Target, an HTH luxR-type domain-containing protein from Bacteroidia: MKSTTDIQMSKIPGNSFNDIYTSYYKKSFFFAKSYVHNDLAAEDIASEALIKLWEKLKAEPVEEKYILPLLLTILKNKALDYLKHEEVKRSAFEVMVDWQQQELSIRMSALEACNPDEIFSEEVEKIISATLSTLSEQTRRAFILSRFENKSNKEIAEEMEISIKGVEYHISKALKVLRVTLKDYLPLFYFFFYY

Starting binder, a nanobody (VHH): QVQLVETGGGLVQAGGSLRLSCAASGRTSDIKTIAWFRQAPGTEREFVALIYDDGTPKYADSVKGRFVISRDNDKNMAYLQMNSLKSEDTAIYYCGAIDEYLLFRKVRASSFDYWGQGTQVTVSS

In silico complex, binder last:
Amino acid sequence: MKSTTDIQMSKIPGNSFNDIYTSYYKKSFFFAKSYVHNDLAAEDIASEALIKLWEKLKAEPVEEKYILPLLLTILKNKALDYLKHEEVKRSAFEVMVDWQQQELSIRMSALEACNPDEIFSEEVEKIISATLSTLSEQTRRAFILSRFENKSNKEIAEEMEISIKGVEYHISKALKVLRVTLKDYLPLFYFFFYY
Amino acid sequence: QVQLVETGGGLVQAGGSLRLSCAASGRTSDIKTIAWFRQAPGTEREFVALIYDDGTPKYADSVKGRFVISRDNDKNMAYLQMNSLKSEDTAIYYCGAIDEYLLFRKVRASSFDYWGQGTQVTVSS
């Protein structure tokens, strides 16, 4: 076994910003977009979150198990700051009808309730594992390759010897089941799976 | 109860190849993940490779491109083809099994419920 002092930085996906960006940008963008409902804001939030993650990883060693919770915490806080500014801005300078204010408040409350440490728990991984075991082998394999092994639909189609549309069908089928079983963990669902 | 038995270890020169086998018996129908770990003297068990019941593999960075894991569910067998062996690959290799997919947590020996007794791999220079 390697020494504990031979540490974690070399085993983290990317020590350079480019490696961090390649690994996490897509997840960060779609997570932010699911709450802020604005592509430009989501791009800014994702980019700023990845820069902050990179600066934290440069400043001190971070164990691999804490990287995703740390990233999700940063994303949560930046998305909340954006939504709070939008609430203030619209209250001061724009007319908002009751349903618009209520909808914004629901998104802010859902995001405030997000606890990244609970979401990345062994208990939640067991729920996901049990859910995946109820899927057909083809559906499970396509989904794991796509969401956990970072393969494109074209690569998955080639590996599984099925059409690209077949891959899309399997991923969509898995997402429908996971949305139901992860109803109490929707921030995780949007972070890992909704893209 | 699940029992795991490793075979295929031995002495090999650097640059050579070995193929390890892991035979599972007992209540094997729910084994979702089979993994190989290795342990050099004075160290903890280090993750090498795993394979899910759908054939999806995952590798440690230190062995990626050199080792190939495979699985035959009908025979309850998992295999580790080790190519381009180096002296630092010298270790006791253990097969582990668990009834879970290990999706985004770090793969750790403590996550596995069942273990074989190990097989020695020695790579001479």

The site was mostly helical, with a hydrophobic patch (target F120, I128, L132, I144, F148 and F192) bordered by charged residues. Numbering runs sequentially along each chain and follows no antibody scheme. From the binder's CDR3, L103 and F104 lay on the patch, Y101 reached target S129 and R140, and E100 and R105 paired with opposite charges. From CDR2, Y52 rested on target I144, while D53 and D54 formed salt bridges with target R140. All structures and outcomes here were computed, not measured. Each variant was compared with the working design, the best so far.

K58R, in CDR2, ranked lower than the starting design. The lysine had only grazed target E149, and with arginine the binder could not be placed reliably. The charge was preserved, and so faint a contact does not explain the loss.

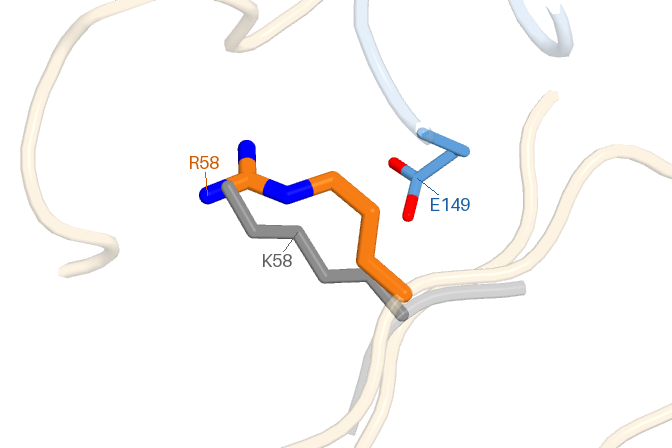
Binder edit K58R near target E149, with the old side chain in gray, the new one in orange and the target in blue. Dashes in these pictures mark polar contacts in a single prediction; the discussion ignores those that don't recur across predictions.

R105K, in CDR3, reduced predicted binding. The arginine had lain against target E122 and E125 and formed salt bridges with both, whereas the lysine variant had no dependable pose. Positive charge alone was apparently insufficient, perhaps because arginine's broad guanidinium group can engage several partners at once.

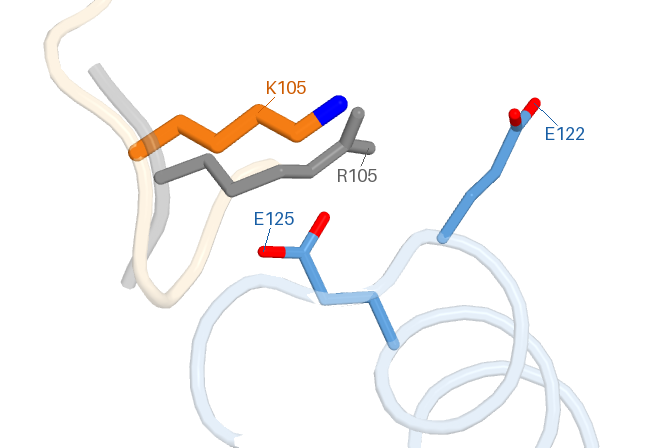
Binder edit R105K with target E122 and E125.

With K32H, in CDR1, the modelled interaction got weaker. K32 had been in light contact with target S129 and S133. Histidine is shorter and mostly neutral, but the variant's placement was too uncertain to show whether either difference mattered.

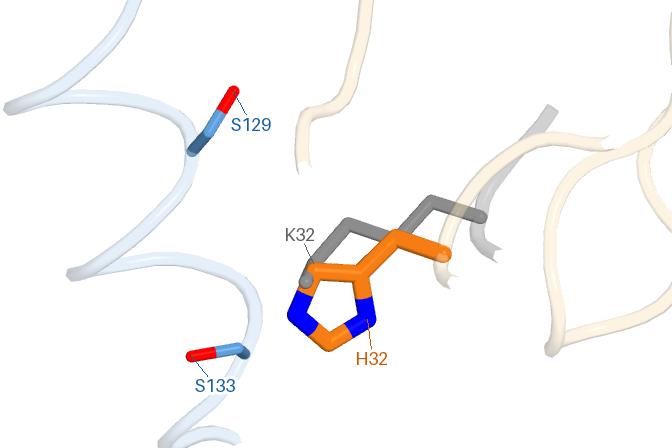
Binder edit K32H beside target S129 and S133.

K58Q ranked below the working design. A neutral amide replaced the charge near target E149, and no reliable complex emerged. Lysine was thus preferred over both a charged and a neutral substitute, for reasons its marginal contact leaves unclear.

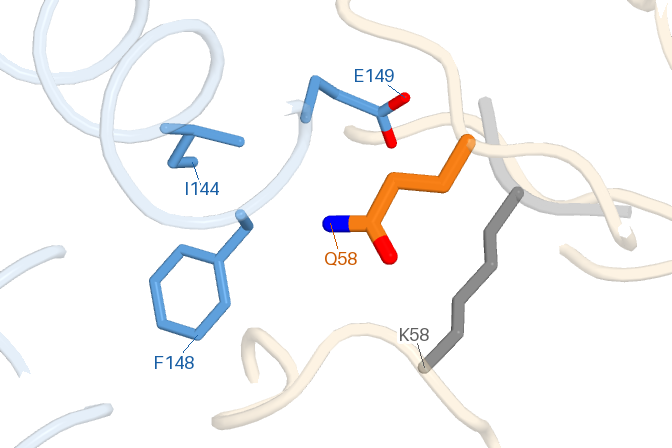
Binder edit K58Q with target I144, F148 and E149.

Y101S, in CDR3, weakened the modelled interaction. The tyrosine had spread across target S129, L132, S133 and R140, hydrogen-bonding to R140 and, through the backbone, to S129. The serine variant could not be positioned with confidence, probably because a small hydroxyl side chain supplies neither the ring's surface nor its reach.

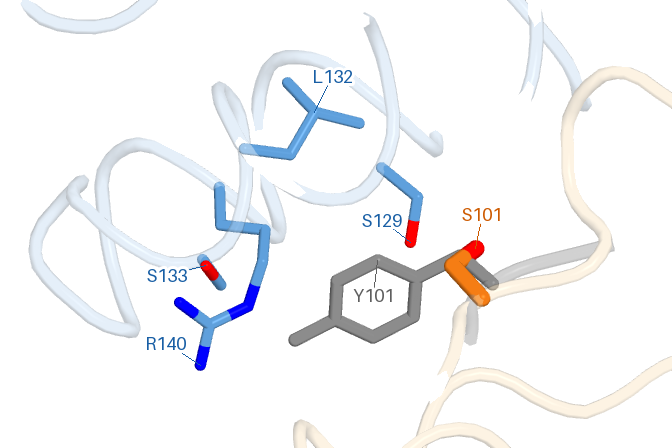
Binder edit Y101S, laid onto the earlier design's pose, with target S129, L132, S133 and R140.

T56I, in CDR2, improved predicted binding. Threonine had rested only on target L145, while isoleucine also reached R141, I144 and E149. Elsewhere, binder D54 gained a backbone hydrogen bond to target R141, and binder E100 no longer sat close to the like-charged target E122. The larger nonpolar side chain probably filled this surface better, since even charged residues offer carbon stems to pack against. T56I entered the working design.

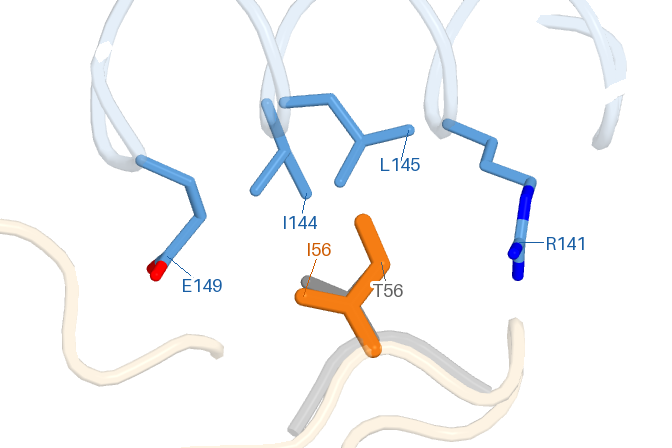
Binder edit T56I among target R141, I144, L145 and E149.

L102P, in CDR3, ranked higher. Leucine and proline both merely brushed target E125, and the changes appeared elsewhere. Binder R105 gained a hydrogen bond to the backbone of target F120 and contact with S121, while giving up its salt bridge with E125. Binder D54 lost its backbone bond to target R141. Proline restricts the backbone, so it may have favored a loop shape that presented its neighbors well. L102P was carried forward with T56I.

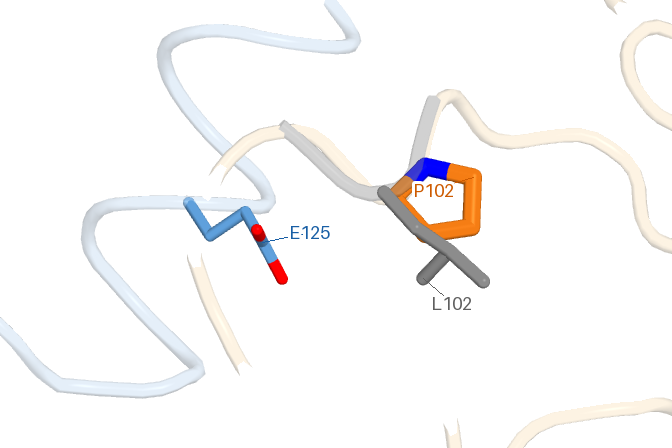
Binder edit L102P next to target E125.

S111N, in CDR3, left predicted binding essentially unchanged. Serine had made no consistent contact, and asparagine only just reached target E122. The position seemed too peripheral for this swap to matter, and the working design kept serine.

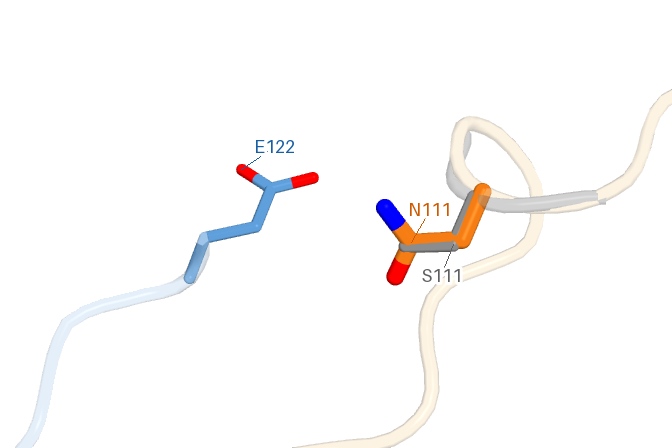
Binder edit S111N with target E122.

R105G made the modelled interaction much weaker. In the working design, arginine had lain along target S121, E122 and E125, with a hydrogen bond to the F120 backbone and a backbone bond to E125. Glycine held none of these contacts and may also have loosened the loop. Together with R105K, this suggested that both arginine's length and its hydrogen-bonding tip mattered.

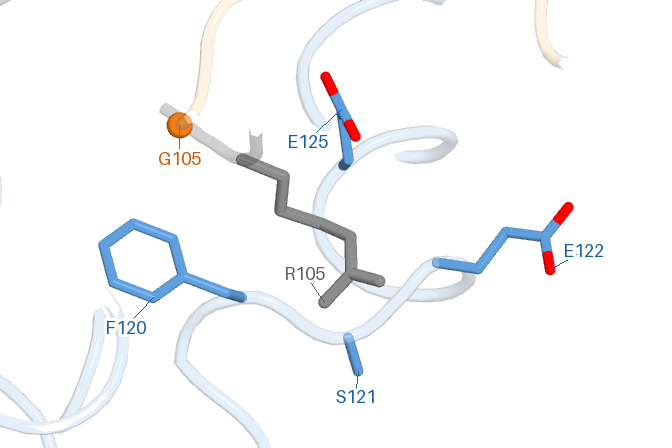
Binder edit R105G with target F120, S121, E122 and E125.

With E100Y, in CDR3, the modelled interaction got stronger. Glutamate had formed a salt bridge with target K126. Tyrosine gave that up but still leaned on K126, added contact with S129 and hydrogen-bonded to E122. Binder D54 regained its backbone bond to target R141, while binder K32 and Y101 lost their packing against target S133. A neutral ring with a hydroxyl plausibly suited this stretch of mixed charge better than an acid did. E100Y joined the working design.

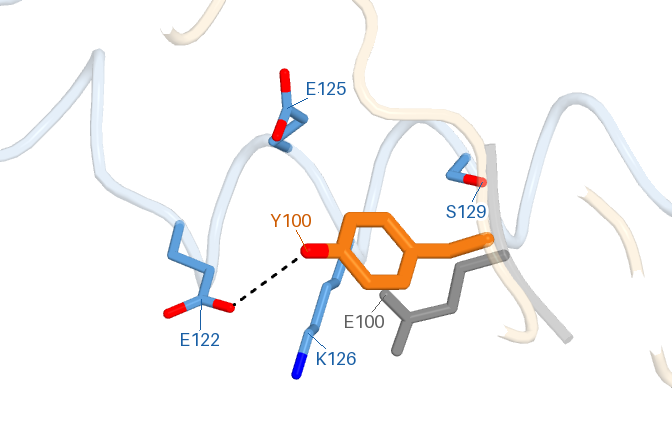
Binder edit E100Y among target E122, E125, K126 and S129.

L103N, in CDR3, ranked far lower. Leucine had nestled among target I128, L132, I144 and F148, with a backbone hydrogen bond to E125. The asparagine variant gave no trustworthy pose. Although similar in size, its amide would probably shed water here without finding polar partners in return.

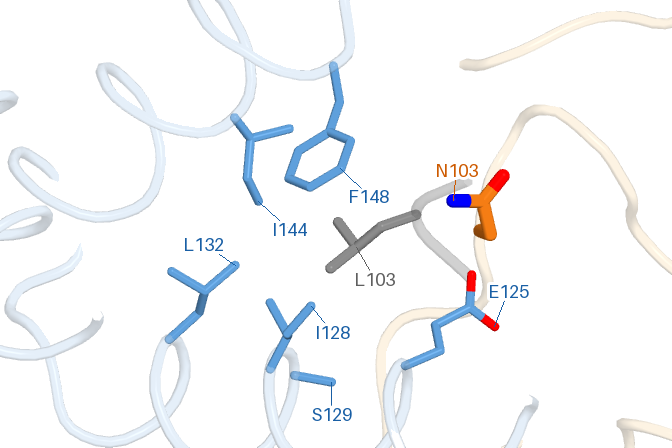
Binder edit L103N, laid onto the earlier design's pose, with target I128, L132, I144 and F148.

L103Y sharply reduced predicted binding, and the binder's placement was again uncertain. Tyrosine offers plenty of nonpolar surface, but its long, rigid ring and polar tip may not have fitted the hollow that leucine occupied.

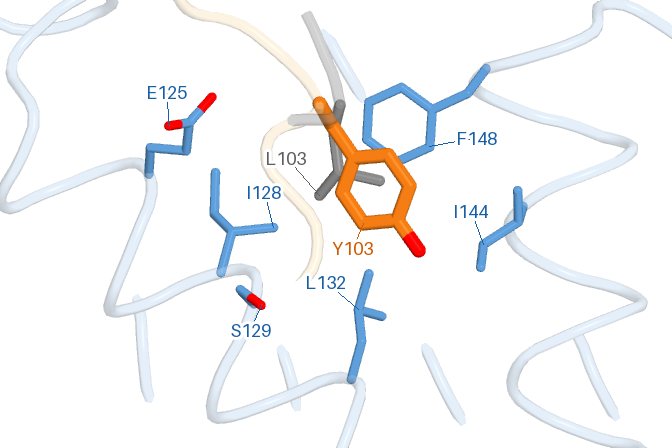
Binder edit L103Y with target I128, L132, I144 and F148.

L103I ranked far below the working design. Isoleucine kept the backbone bond to target E125 and the contacts with I128 and F148, but packed against E125 and F192 in place of L132 and I144. Binder Y52 and Y100 gained some packing, yet target R140 lost its salt bridge with binder D53 and its hydrogen bond with binder Y101, and binder D54 left target E137. Moving the branch point closer to the backbone apparently disturbed the wider interface. The three substitutions pointed to a need for leucine's shape as well as its hydrophobicity.

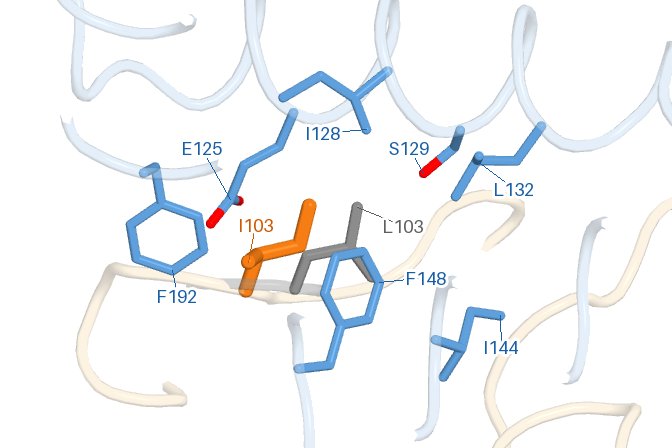
Binder edit L103I with target E125, I128, L132, I144, F148 and F192.

R108Y, in CDR3, ranked about level with the working design. Arginine had sat near the like-charged target K65, which tyrosine only skimmed. Removing the apparent repulsion brought no clear benefit, suggesting that it had cost little, and R108 stayed.

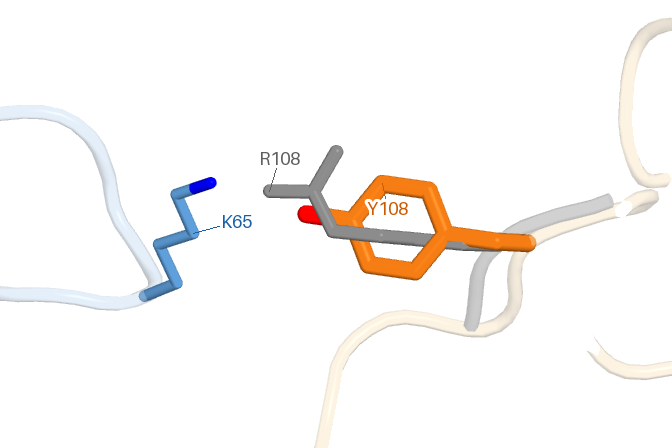
Binder edit R108Y near target K65.

P102K greatly weakened the modelled interaction. Lysine formed a salt bridge with target E125, which proline had hardly touched, but the binder shifted. Binder Y52 and K58 gained contacts with target E149, while binder D53 lost its salt bridge with target R140, and binder D54 and Y100 lost their packing on target E137 and K126, respectively. As with L102P, loop shape seemed to matter more here than direct contact, and proline was retained.

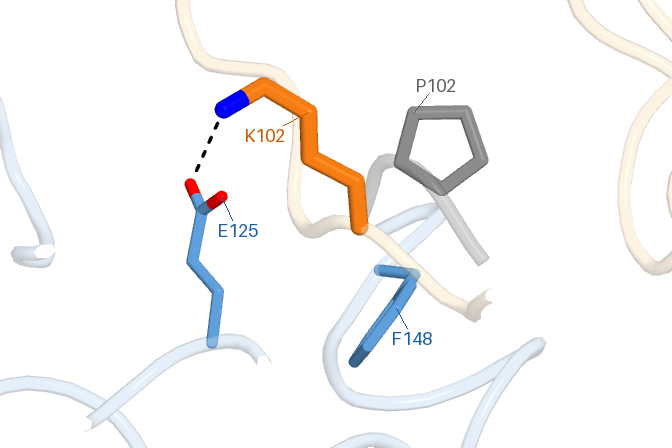
Binder edit P102K with target E125 and F148.

The best design overall was T56I+E100Y+L102P: QVQLVETGGGLVQAGGSLRLSCAASGRTSDIKTIAWFRQAPGTEREFVALIYDDGIPKYADSVKGRFVISRDNDKNMAYLQMNSLKSEDTAIYYCGAIDYYPLFRKVRASSFDYWGQGTQVTVSS

It ranked far higher than the start, although its predicted interface was only moderately confident.

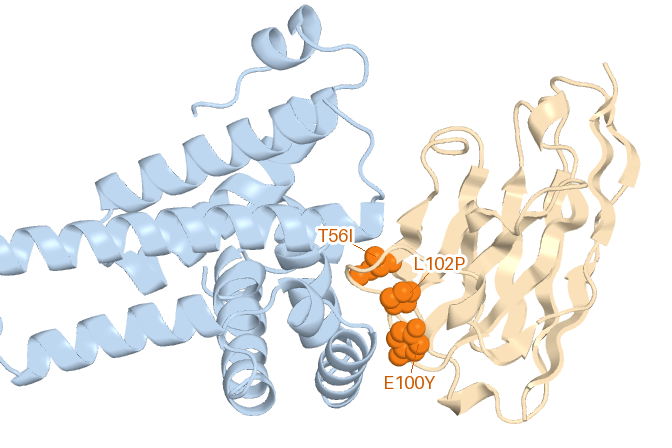
The whole final complex, with the target in pale blue, the binder in pale orange and the side chains of T56I+E100Y+L102P as orange spheres.

Against this target, the predictions favored a CDR3 that covered the hydrophobic patch with leucine at 103, flanked by tyrosines at 100 and 101 for packing and hydrogen bonds, proline at 102, probably for loop shape, and arginine at 105 along target F120 to E125. In CDR2 they favored the nonpolar isoleucine at 56. Binder F104 on the patch, Y52 on target I144, and the acidic D53 and D54 at target R140 also carried the modelled interface, though none was varied. The lysines at binder positions 32 and 58 outranked the substitutes tried, while the edits at 108 and 111 made little difference. The predictions disfavored shrinking binder Y101 or R105, altering the shape or polarity of L103, and trading P102 for a salt bridge.